Target: Nudix hydrolase domain-containing protein from Paracoccaceae

Target sequence: MSYEGKANIPAQKKGKAVTTGAVGAEAGDRPPRTQYGALCWRRRRGGSEIEVLLVSSRETGRWIIPKGWPIKGLGPSETARQEAYEEAGVNGKVSDACAGIYSYTKLLGPQRSNGVPCVVAVYPIRVSKLLDDFPEREERRRRWFSPKKAAQKVDEPELRALLREFPEVLGKKGEKSGGPKKAS

Starting minibinder sequence: MSRRRRRRLRYIRFKVIARRGGRYVKKLYRAEVPEEFLEKLRRHMLEIMERYAERAGIVAVPGFQVSPAASEDYEDAPEEFLEVLREVLA

Co-folded model of the target and the binder:
């Protein structure tokens, strides 16, 4: 049975009830909300090294990966690809093999004293082109980094680890079973 | 079928948030998965976590990563988790 992303999860259309119900009480659990993120990567010209793409957060300006809420009718990897296009102008091939999951707490509500745990499932995208015209080009900066440098730029510890480990994930699949190298 | 000739083990690590005595507690677990199953595990990662959380009565499983090293702070995953892995990865 293939995972379909549970597109019927009625996630975040009514955010008001979540932001007001948790302060100071054991009023029900706040289940994690799922987002899908894109680990957009390219191989550096003339080498075996890779780079990954980060974008600035609209709220804080900090470096993050493209990500968003589930989109009706799209699976997890398809949602990640759509978000990478909208936020970073990425055109590329998405893998439906999740590279990892990271969590963070999204602060909501006027007091920001409570948070909603969010889980981001991350899908690799091999970038073929960065488009100059894309929906959020006026709101977001985008930049390529080495995986090590990208890990230094993001805040979430689990995302840092994911970024540091990503070259190994790619290398193990390609290098040990691959044919002749196509070095440039 | 050449799976028995090249099997290597990789670690996965994850967190759970459970409710115990009216409080939320966090536990860190690890499990071994044959390397040949990593791609399938990644394709079904969210399903595995959802099934395990429901079966074990856990509030949430917010993190799940494949790692080359077993962290010293992680406990071996409960048998219930391994059963879910076998069911999904079979």
């Amino acid at each position: 049975m293939s995972y379909e992303g549970k597109a019927n999860i009625p996630a975040q259309k009514k955010g008001k009830a979540v932001t007001t119900g948790a302060v100071g009480a054991e009023a029900g659990d706040r289940p994690p909300r799922t987002q899908y993120g894109a680990l957009c990567w390219r191989r550096r010209r003339g080498g075996s090294e890779i780079e990954v793409l980060l974008v600035s957060s609209r709220e804080t300006g900090r470096w993050i990966i493209p990500k968003g809420w589930p989109i009706k009718g799209l699976g997890p990897s398809e949602t990640a690809r759509q978000e990478a296009y909208e936020e970073a102008g990425v055109n590329g091939k998405v893998s439906d093999a999740c590279a990892g999951i990271y969590s963070y707490t999204k602060l909501l509500g006027p007091q920001r004293s409570n948070g909603v745990p969010c889980v981001v499932a991350v899908y690799p995208i091999r970038v073929s082109k960065l488009l100059d015209d894309f929906p959020e080009r006026e709101e977001r900066r985008r930049r390529w980094f080495s995986p090590k440098k990208a890990a230094q730029k993001v805040d979430e510890p689990e995302l840092r680890a994911l970024l540091r480990e990503f070259p190994e994930v790619l290398g193990k699949k390609g290098e040990k079973s691959g044919g002749p190298k196509k070095a440039s | 079928m050449s799976r028995r000739r090249r099997r290597r083990l990789r670690y996965i690590r994850f967190k759970v948030i459970a409710r115990r005595g009216g409080r939320y507690v966090k536990k860190l677990y690890r499990a071994e998965v044959p390397e040949e199953f990593l791609e399938k595990l990644r394709r079904h990662m969210l399903e595995i976590m959802e099934r395990y959380a429901e079966r074990a009565g856990i509030v949430a499983v917010p993190g799940f990563q494949v790692s080359p090293a077993a962290s010293e702070d992680y406990e071996d995953a409960p048998e219930e988790f391994l059963e879910v892995l076998r069911e999904v990865l079979a």

All structures and outcomes described here are model predictions, and none is an experimental result.

## Candidate 1: R19->F/L46->P

Annotation for the binder: R19->F/L46->P is predicted to make it bind the target worse. In the parent sequence, R19 on the first strand only grazes target D29, while L46 in the first helix rests against target A121. The variant has no reliable bound pose.

Phenylalanine removes a positive charge near an acidic residue. Proline lacks the backbone NH that a helix needs for hydrogen bonding, so it may distort the helix that faces the target. This pair does not separate the two effects, and neither edit is kept.

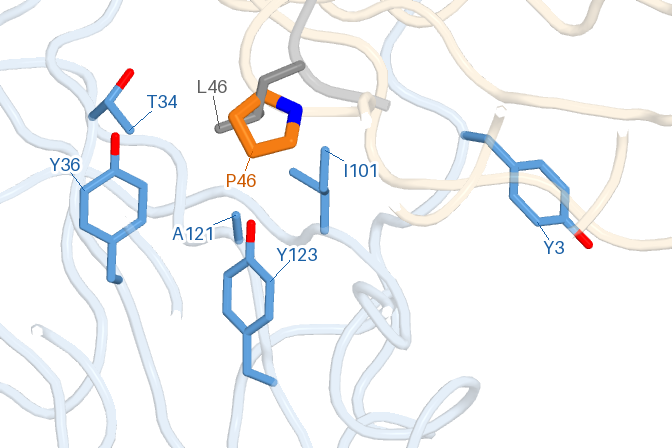
L46->P with target Y3, T34, Y36, I101, A121 and Y123, showing the old side chain in gray, the new one in orange and the target's residues in blue. These views use one predicted model apiece and draw its polar contacts as dashes; only those that persist from model to model count as bonds in the text.

## Candidate 2: V66->A

The V66->A variant shows essentially unchanged binding in the prediction. Binder V66, on the third strand, makes only marginal contact with target E165, and the smaller alanine makes no consistent contact. The pose moves, bringing binder Y24 against target P32 and breaking the salt bridge between binder E39 and target K173.

Valine's extra methyl groups seem to contribute little here, and the changes elsewhere may offset each other. The parent sequence stays as it is.

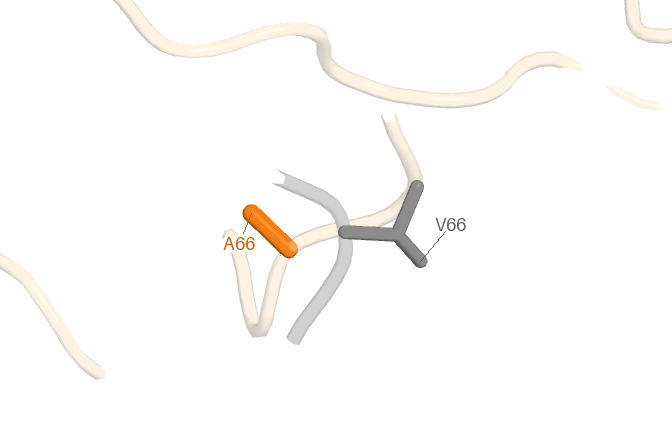
V66->A, with no target residue close enough to be drawn.

## Candidate 3: R13->S/E35->D

The R13->S/E35->D variant is predicted to show weaker binding than the parent sequence. Both binder positions are peripheral: R13 on the first strand brushes target A161, and E35 in the first helix brushes target K172. After the edits, the binder cannot be placed on the target with confidence.

Such faint contacts do not explain the loss. Serine gives up a positive charge, and aspartate is shorter than glutamate and less suited to a helix, so the cause could be electrostatic or structural. Both edits are dropped.

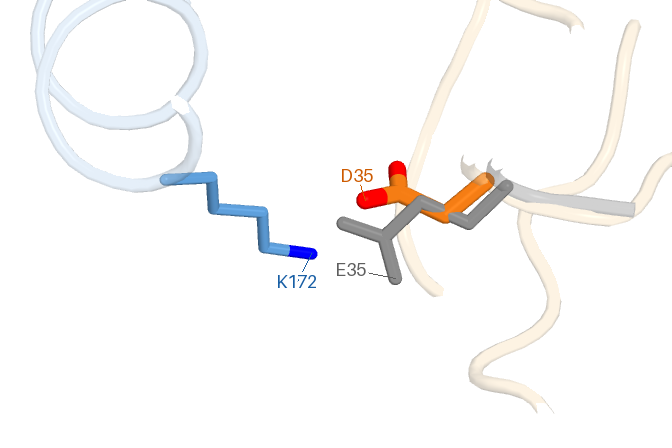
E35->D overlaid on the parent's pose, beside target K172.

## Candidate 4: M45->E

Once M45->E is introduced, the binder is expected to become a weaker binder. M45 extends from the binder's first helix and lies across target C98, G100 and I101. With glutamate there, no convincing complex forms.

Methionine is flexible and nonpolar, well suited to covering the flat patch that a glycine leaves in a strand. Glutamate would probably have to shed water there without a positive partner to compensate. M45 is retained.

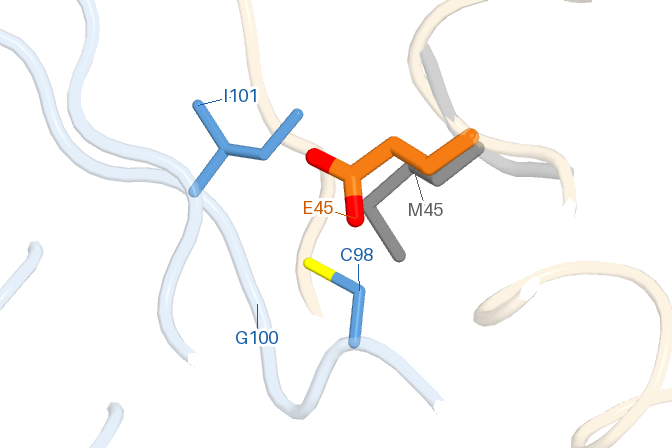
M45->E overlaid on the parent's pose, with target C98, G100 and I101.

## Candidate 5: F64->Y/V66->Q

The F64->Y/V66->Q variant loses predicted affinity. On the binder's third strand, F64 sits at the fringe of target G100 and I101, and V66 is just within reach of target E165. The variant's pose is uncertain, so its new contacts are unknown.

Both edits add polar groups. The tyrosine hydroxyl may lack room or a partner, and glutamine favors a strand less than valine does. Alanine is tolerated at position 66, but that says little about a longer side chain, so either edit could be responsible. Neither is carried forward.

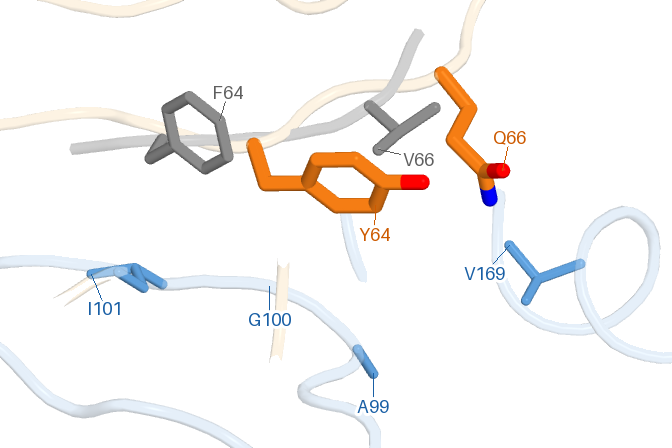
F64->Y/V66->Q overlaid on the parent's pose, with target A99, G100, I101 and V169.

## Candidate 6: L46->P

Annotation for the binder: L46->P lowers its modelled affinity for the target. The parent's leucine lies against target A121, whereas the proline variant finds no dependable binding position.

This isolates one edit from candidate 1 and shows that proline is enough to cause a loss, leaving the effect of R19->F unknown. The likely problem is a disturbed backbone in the first helix, directly beside binder M45. The edit is discarded.

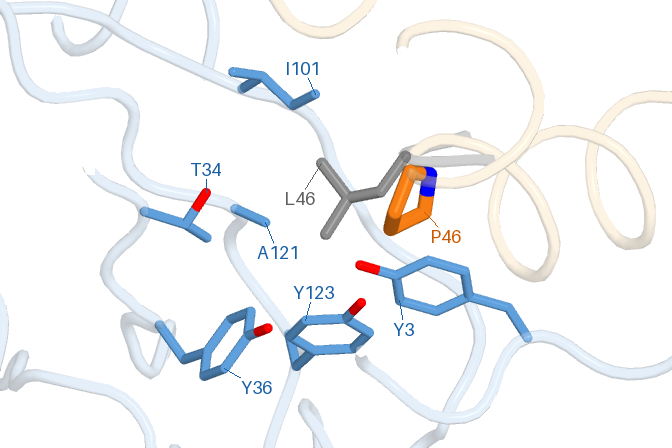
L46->P overlaid on the parent's pose, with target Y3, T34, Y36, I101, A121 and Y123.

## Candidate 7: Q65->R

The Q65->R variant shows greatly improved binding in the prediction. Binder Q65, on the third strand, lies against target E158 and hydrogen-bonds to its backbone. Arginine instead rests on target A161 and forms a salt bridge with target E165, further along the same helix.

Arginine plausibly suits this acidic helix because its long stem can cover the small alanine while its charged tip meets a glutamate. The pose shifts and binder E39 loses its salt bridge to target K173, which suggests that this pairing is dispensable. Q65->R becomes part of the parent sequence.

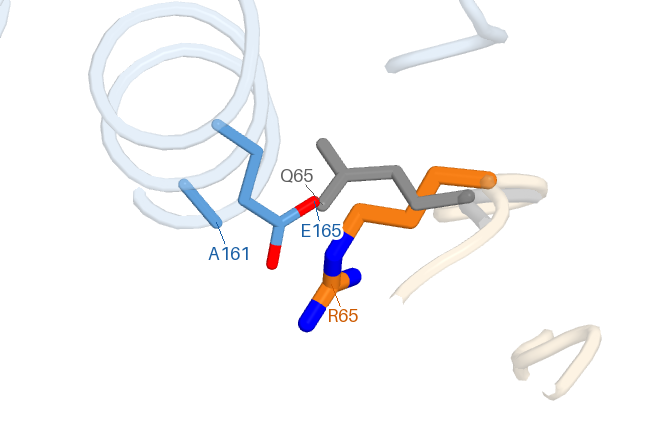
Q65->R with target A161 and E165, the old binder overlaid on the new pose.

## Candidate 8: K26->R/R43->G

The K26->R/R43->G variant is expected to show much weaker binding than the parent sequence. Binder K26, on the second strand, hardly reaches target T19. R43, in the first helix, lies against target D96 and A97 and forms a salt bridge with D96. The variant has no well-defined pose.

Lysine to arginine preserves the charge, whereas glycine removes the whole side chain and tends to loosen a helix. R43->G is therefore the likelier cause, although it is not tested alone. Both edits are set aside.

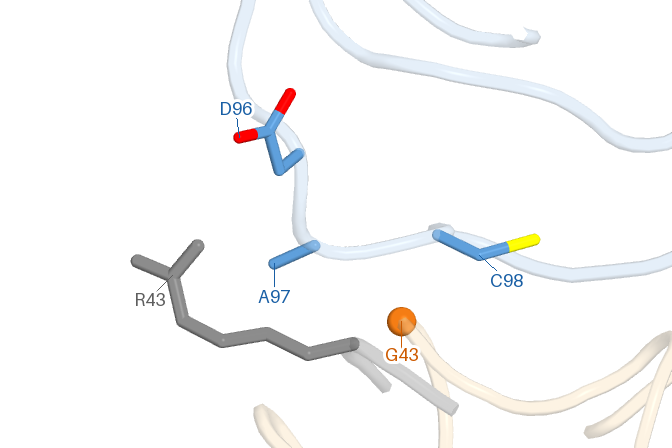
R43->G overlaid on the parent's pose, with target D96, A97 and C98.

## Candidate 9: F37->L/F64->H

Once F37->L/F64->H is introduced, the binder is predicted to become a far weaker binder. In the current parent, F37 in the first helix contacts target S2 and Y3. Binder F64 now lies against target I101, and their backbones are hydrogen-bonded. No trustworthy pose remains after the edits.

Leucine gives up an aromatic face, and histidine puts a smaller, polar ring next to a nonpolar isoleucine. As in candidate 5, a more polar residue at position 64 accompanies a loss, but a second edit again clouds the cause. Both phenylalanines stay.

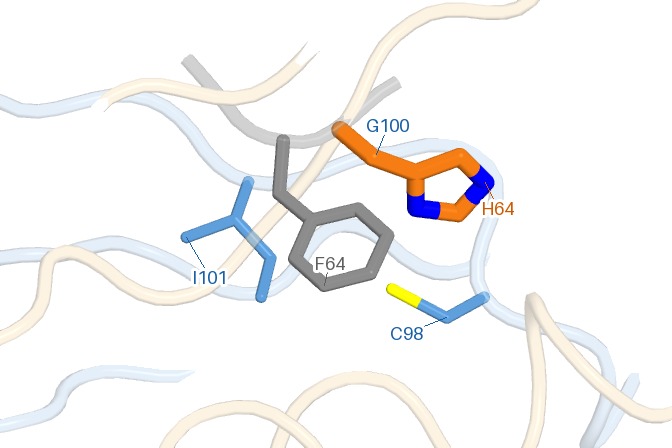
F64->H overlaid on the parent's pose, with target C98, G100 and I101.

## Candidate 10: R30->Q/L46->P

The R30->Q/L46->P variant loses a great deal of computed affinity. Binder R30, on the second strand, has no persistent contact with the target, while L46 now touches target P76 as well as A121. The variant does not settle into a clear complex.

Proline is already unfavorable by itself in candidate 6, so helix disruption is a reasonable explanation here too. The effect of R30->Q cannot be read from this pair, and the parent sequence is unchanged.

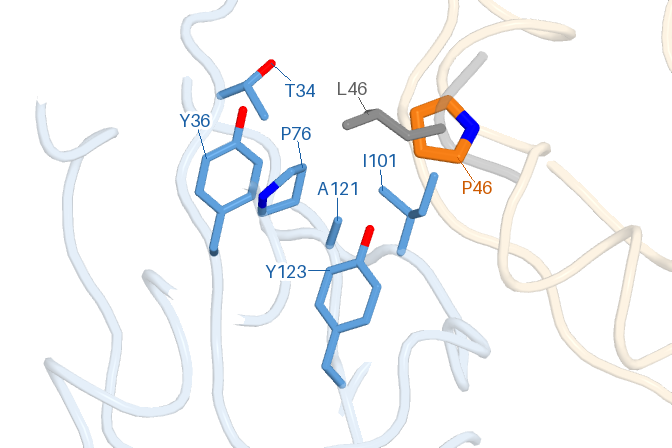
L46->P overlaid on the parent's pose, with target T34, Y36, P76, I101, A121 and Y123.

## Candidate 11: L46->W

Annotation for the binder: L46->W is expected to make it bind the target far worse. Leucine fits against target P76 and A121, but with tryptophan the binder has no credible placement.

Tryptophan is hydrophobic and compatible with a helix, so size is the more likely obstacle. Its rigid double ring may crowd the site and hold the first helix away from the target's strands. The edit is not adopted.

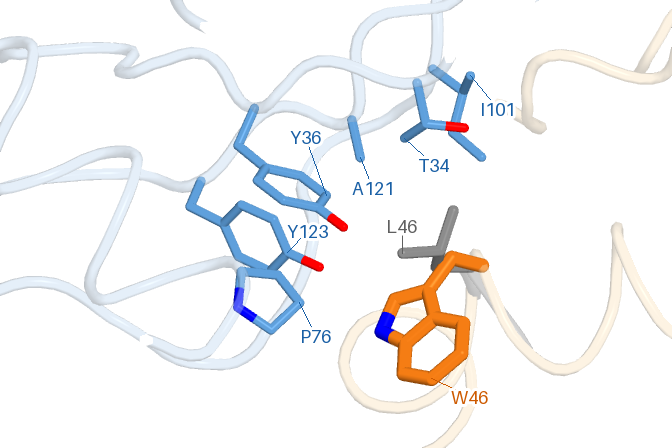
L46->W overlaid on the parent's pose, with target T34, Y36, P76, I101, A121 and Y123.

## Candidate 12: E36->Y

The E36->Y variant shows sharply reduced binding in the prediction. Binder E36 lies early in the first helix and has no lasting contact with the target, yet replacing it leaves the pose unresolved.

The contacts do not account for this result. Losing a negative charge or adding a bulky ring near the start of the helix might affect the binder's own structure. E36 remains in the parent sequence.

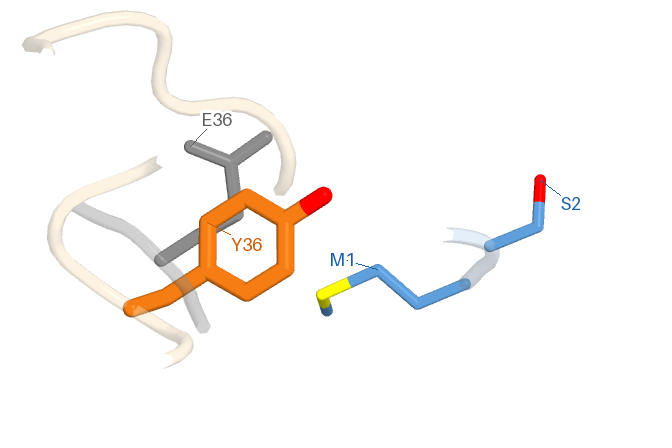
E36->Y overlaid on the parent's pose, near target M1 and S2.

## Candidate 13: P62->S

The P62->S variant is predicted to show stronger binding than the parent sequence. Binder P62, on the third strand, simply rests against target S103. Serine keeps that contact and adds hydrogen bonds to target S103 and E158. As the pose adjusts, the backbone of binder G63 also bonds to target E158, while binder R42 loses a hydrogen bond to the backbone of target C98.

Serine offers a hydroxyl and a backbone NH, both absent from proline, and it lets the strand move more freely. These features probably help the strand fit this polar part of the target. P62->S joins Q65->R in the parent sequence.

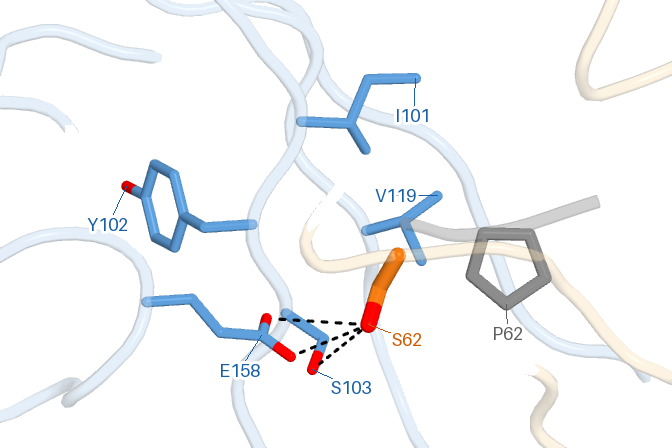
P62->S with target I101, Y102, S103, V119 and E158.

## Candidate 14: E32->L/L46->V

Once E32->L/L46->V is introduced, the binder becomes a tighter binder in the prediction. On the binder's second strand, position 32 trades a backbone-mediated hydrogen bond with target Y3 for one with target Q12. In the first helix, L46 presses against target Y36 and P76, whereas valine only skims target Y36, A121 and Y123.

The pose shifts and engages the target's N-terminal loop. Binder V16 and K27 now lie against target V18, and binder Y29 hydrogen-bonds to the backbone of target K16. In exchange, binder R42 loses contact with target V169, and binder R65 with target A161.

Valine itself makes lighter contact, so the gain may come from this rearrangement. A smaller residue at position 46 could let the binder settle differently, or leucine at position 32 could favor a new path for the loop. Neither edit can be credited alone, and both are carried forward.

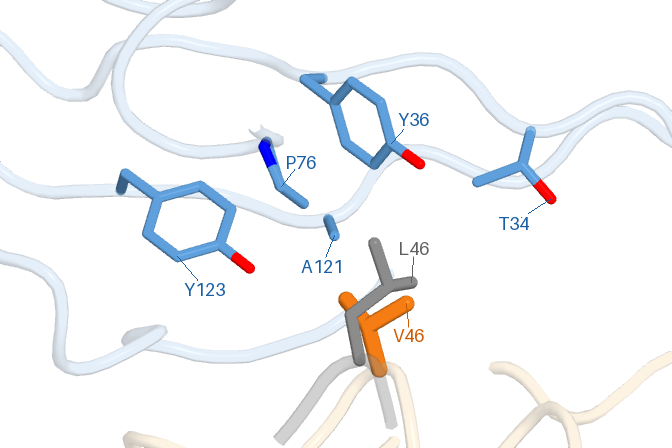
L46->V with target T34, Y36, P76, A121 and Y123.

## Candidate 15: I58->Q/L85->D

The I58->Q/L85->D variant suffers a large loss of predicted affinity. Binder I58, in a loop, has only glancing contact with target T20, while L85 in the second helix sits against target I9. The variant yields no reliable arrangement on the target.

Both edits make a hydrophobic position polar. Aspartate is a poor partner for isoleucine and a weak helix former, which makes L85->D the more obvious suspect, though I58->Q may contribute. Neither is kept.

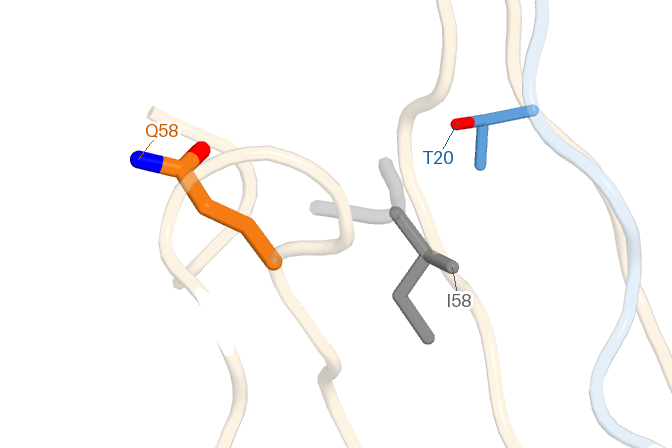
I58->Q overlaid on the parent's pose, beside target T20.

## Final design

The best design overall is candidate 14, which carries E32->L/L46->V/P62->S/Q65->R. It is predicted to bind far better than the starting design, and its modelled interface is confident.

Final sequence: MSRRRRRRLRYIRFKVIARRGGRYVKKLYRALVPEEFLEKLRRHMVEIMERYAERAGIVAVSGFRVSPAASEDYEDAPEEFLEVLREVLA

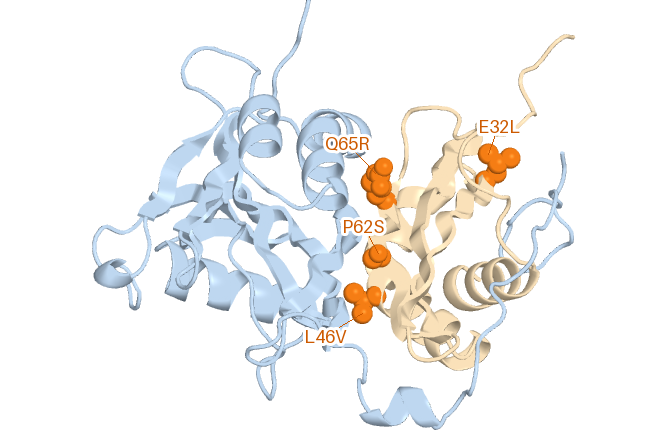
The whole final complex, with the target in pale blue, the binder in pale orange and the side chains that differ from the start as orange spheres.

## What this target wants

The predictions favor a nonpolar face on the binder's first helix, laid over the target's strands. Binder M45 covers target C98, G100 and I101, and binder M49 meets target T34, I101 and V119. Binder position 46 appears to suit a modest aliphatic side chain, either leucine or, alongside E32->L, valine. Binder R42 and R43 border this patch at target A97.

Along the binder's third strand, the predictions favor backbone pairing of G63 and F64 with target I101, flanked by polar side chains. Serine at position 62 bonds to target S103 and E158, and arginine at position 65 pairs with target E165. Binder K15 also forms a salt bridge with target E158, although it is never varied.

The final model also holds the target's N-terminal loop, with binder V16, K27 and Y29 around target V18, and binder L85 against target I9. Support for these positions comes mainly from the modelled contacts.

The predictions argue against glutamate at binder position 45, proline or tryptophan at 46, and tyrosine at 36. On the weaker evidence of paired edits, they also disfavor glycine at 43, more polar rings at 64 and aspartate at 85.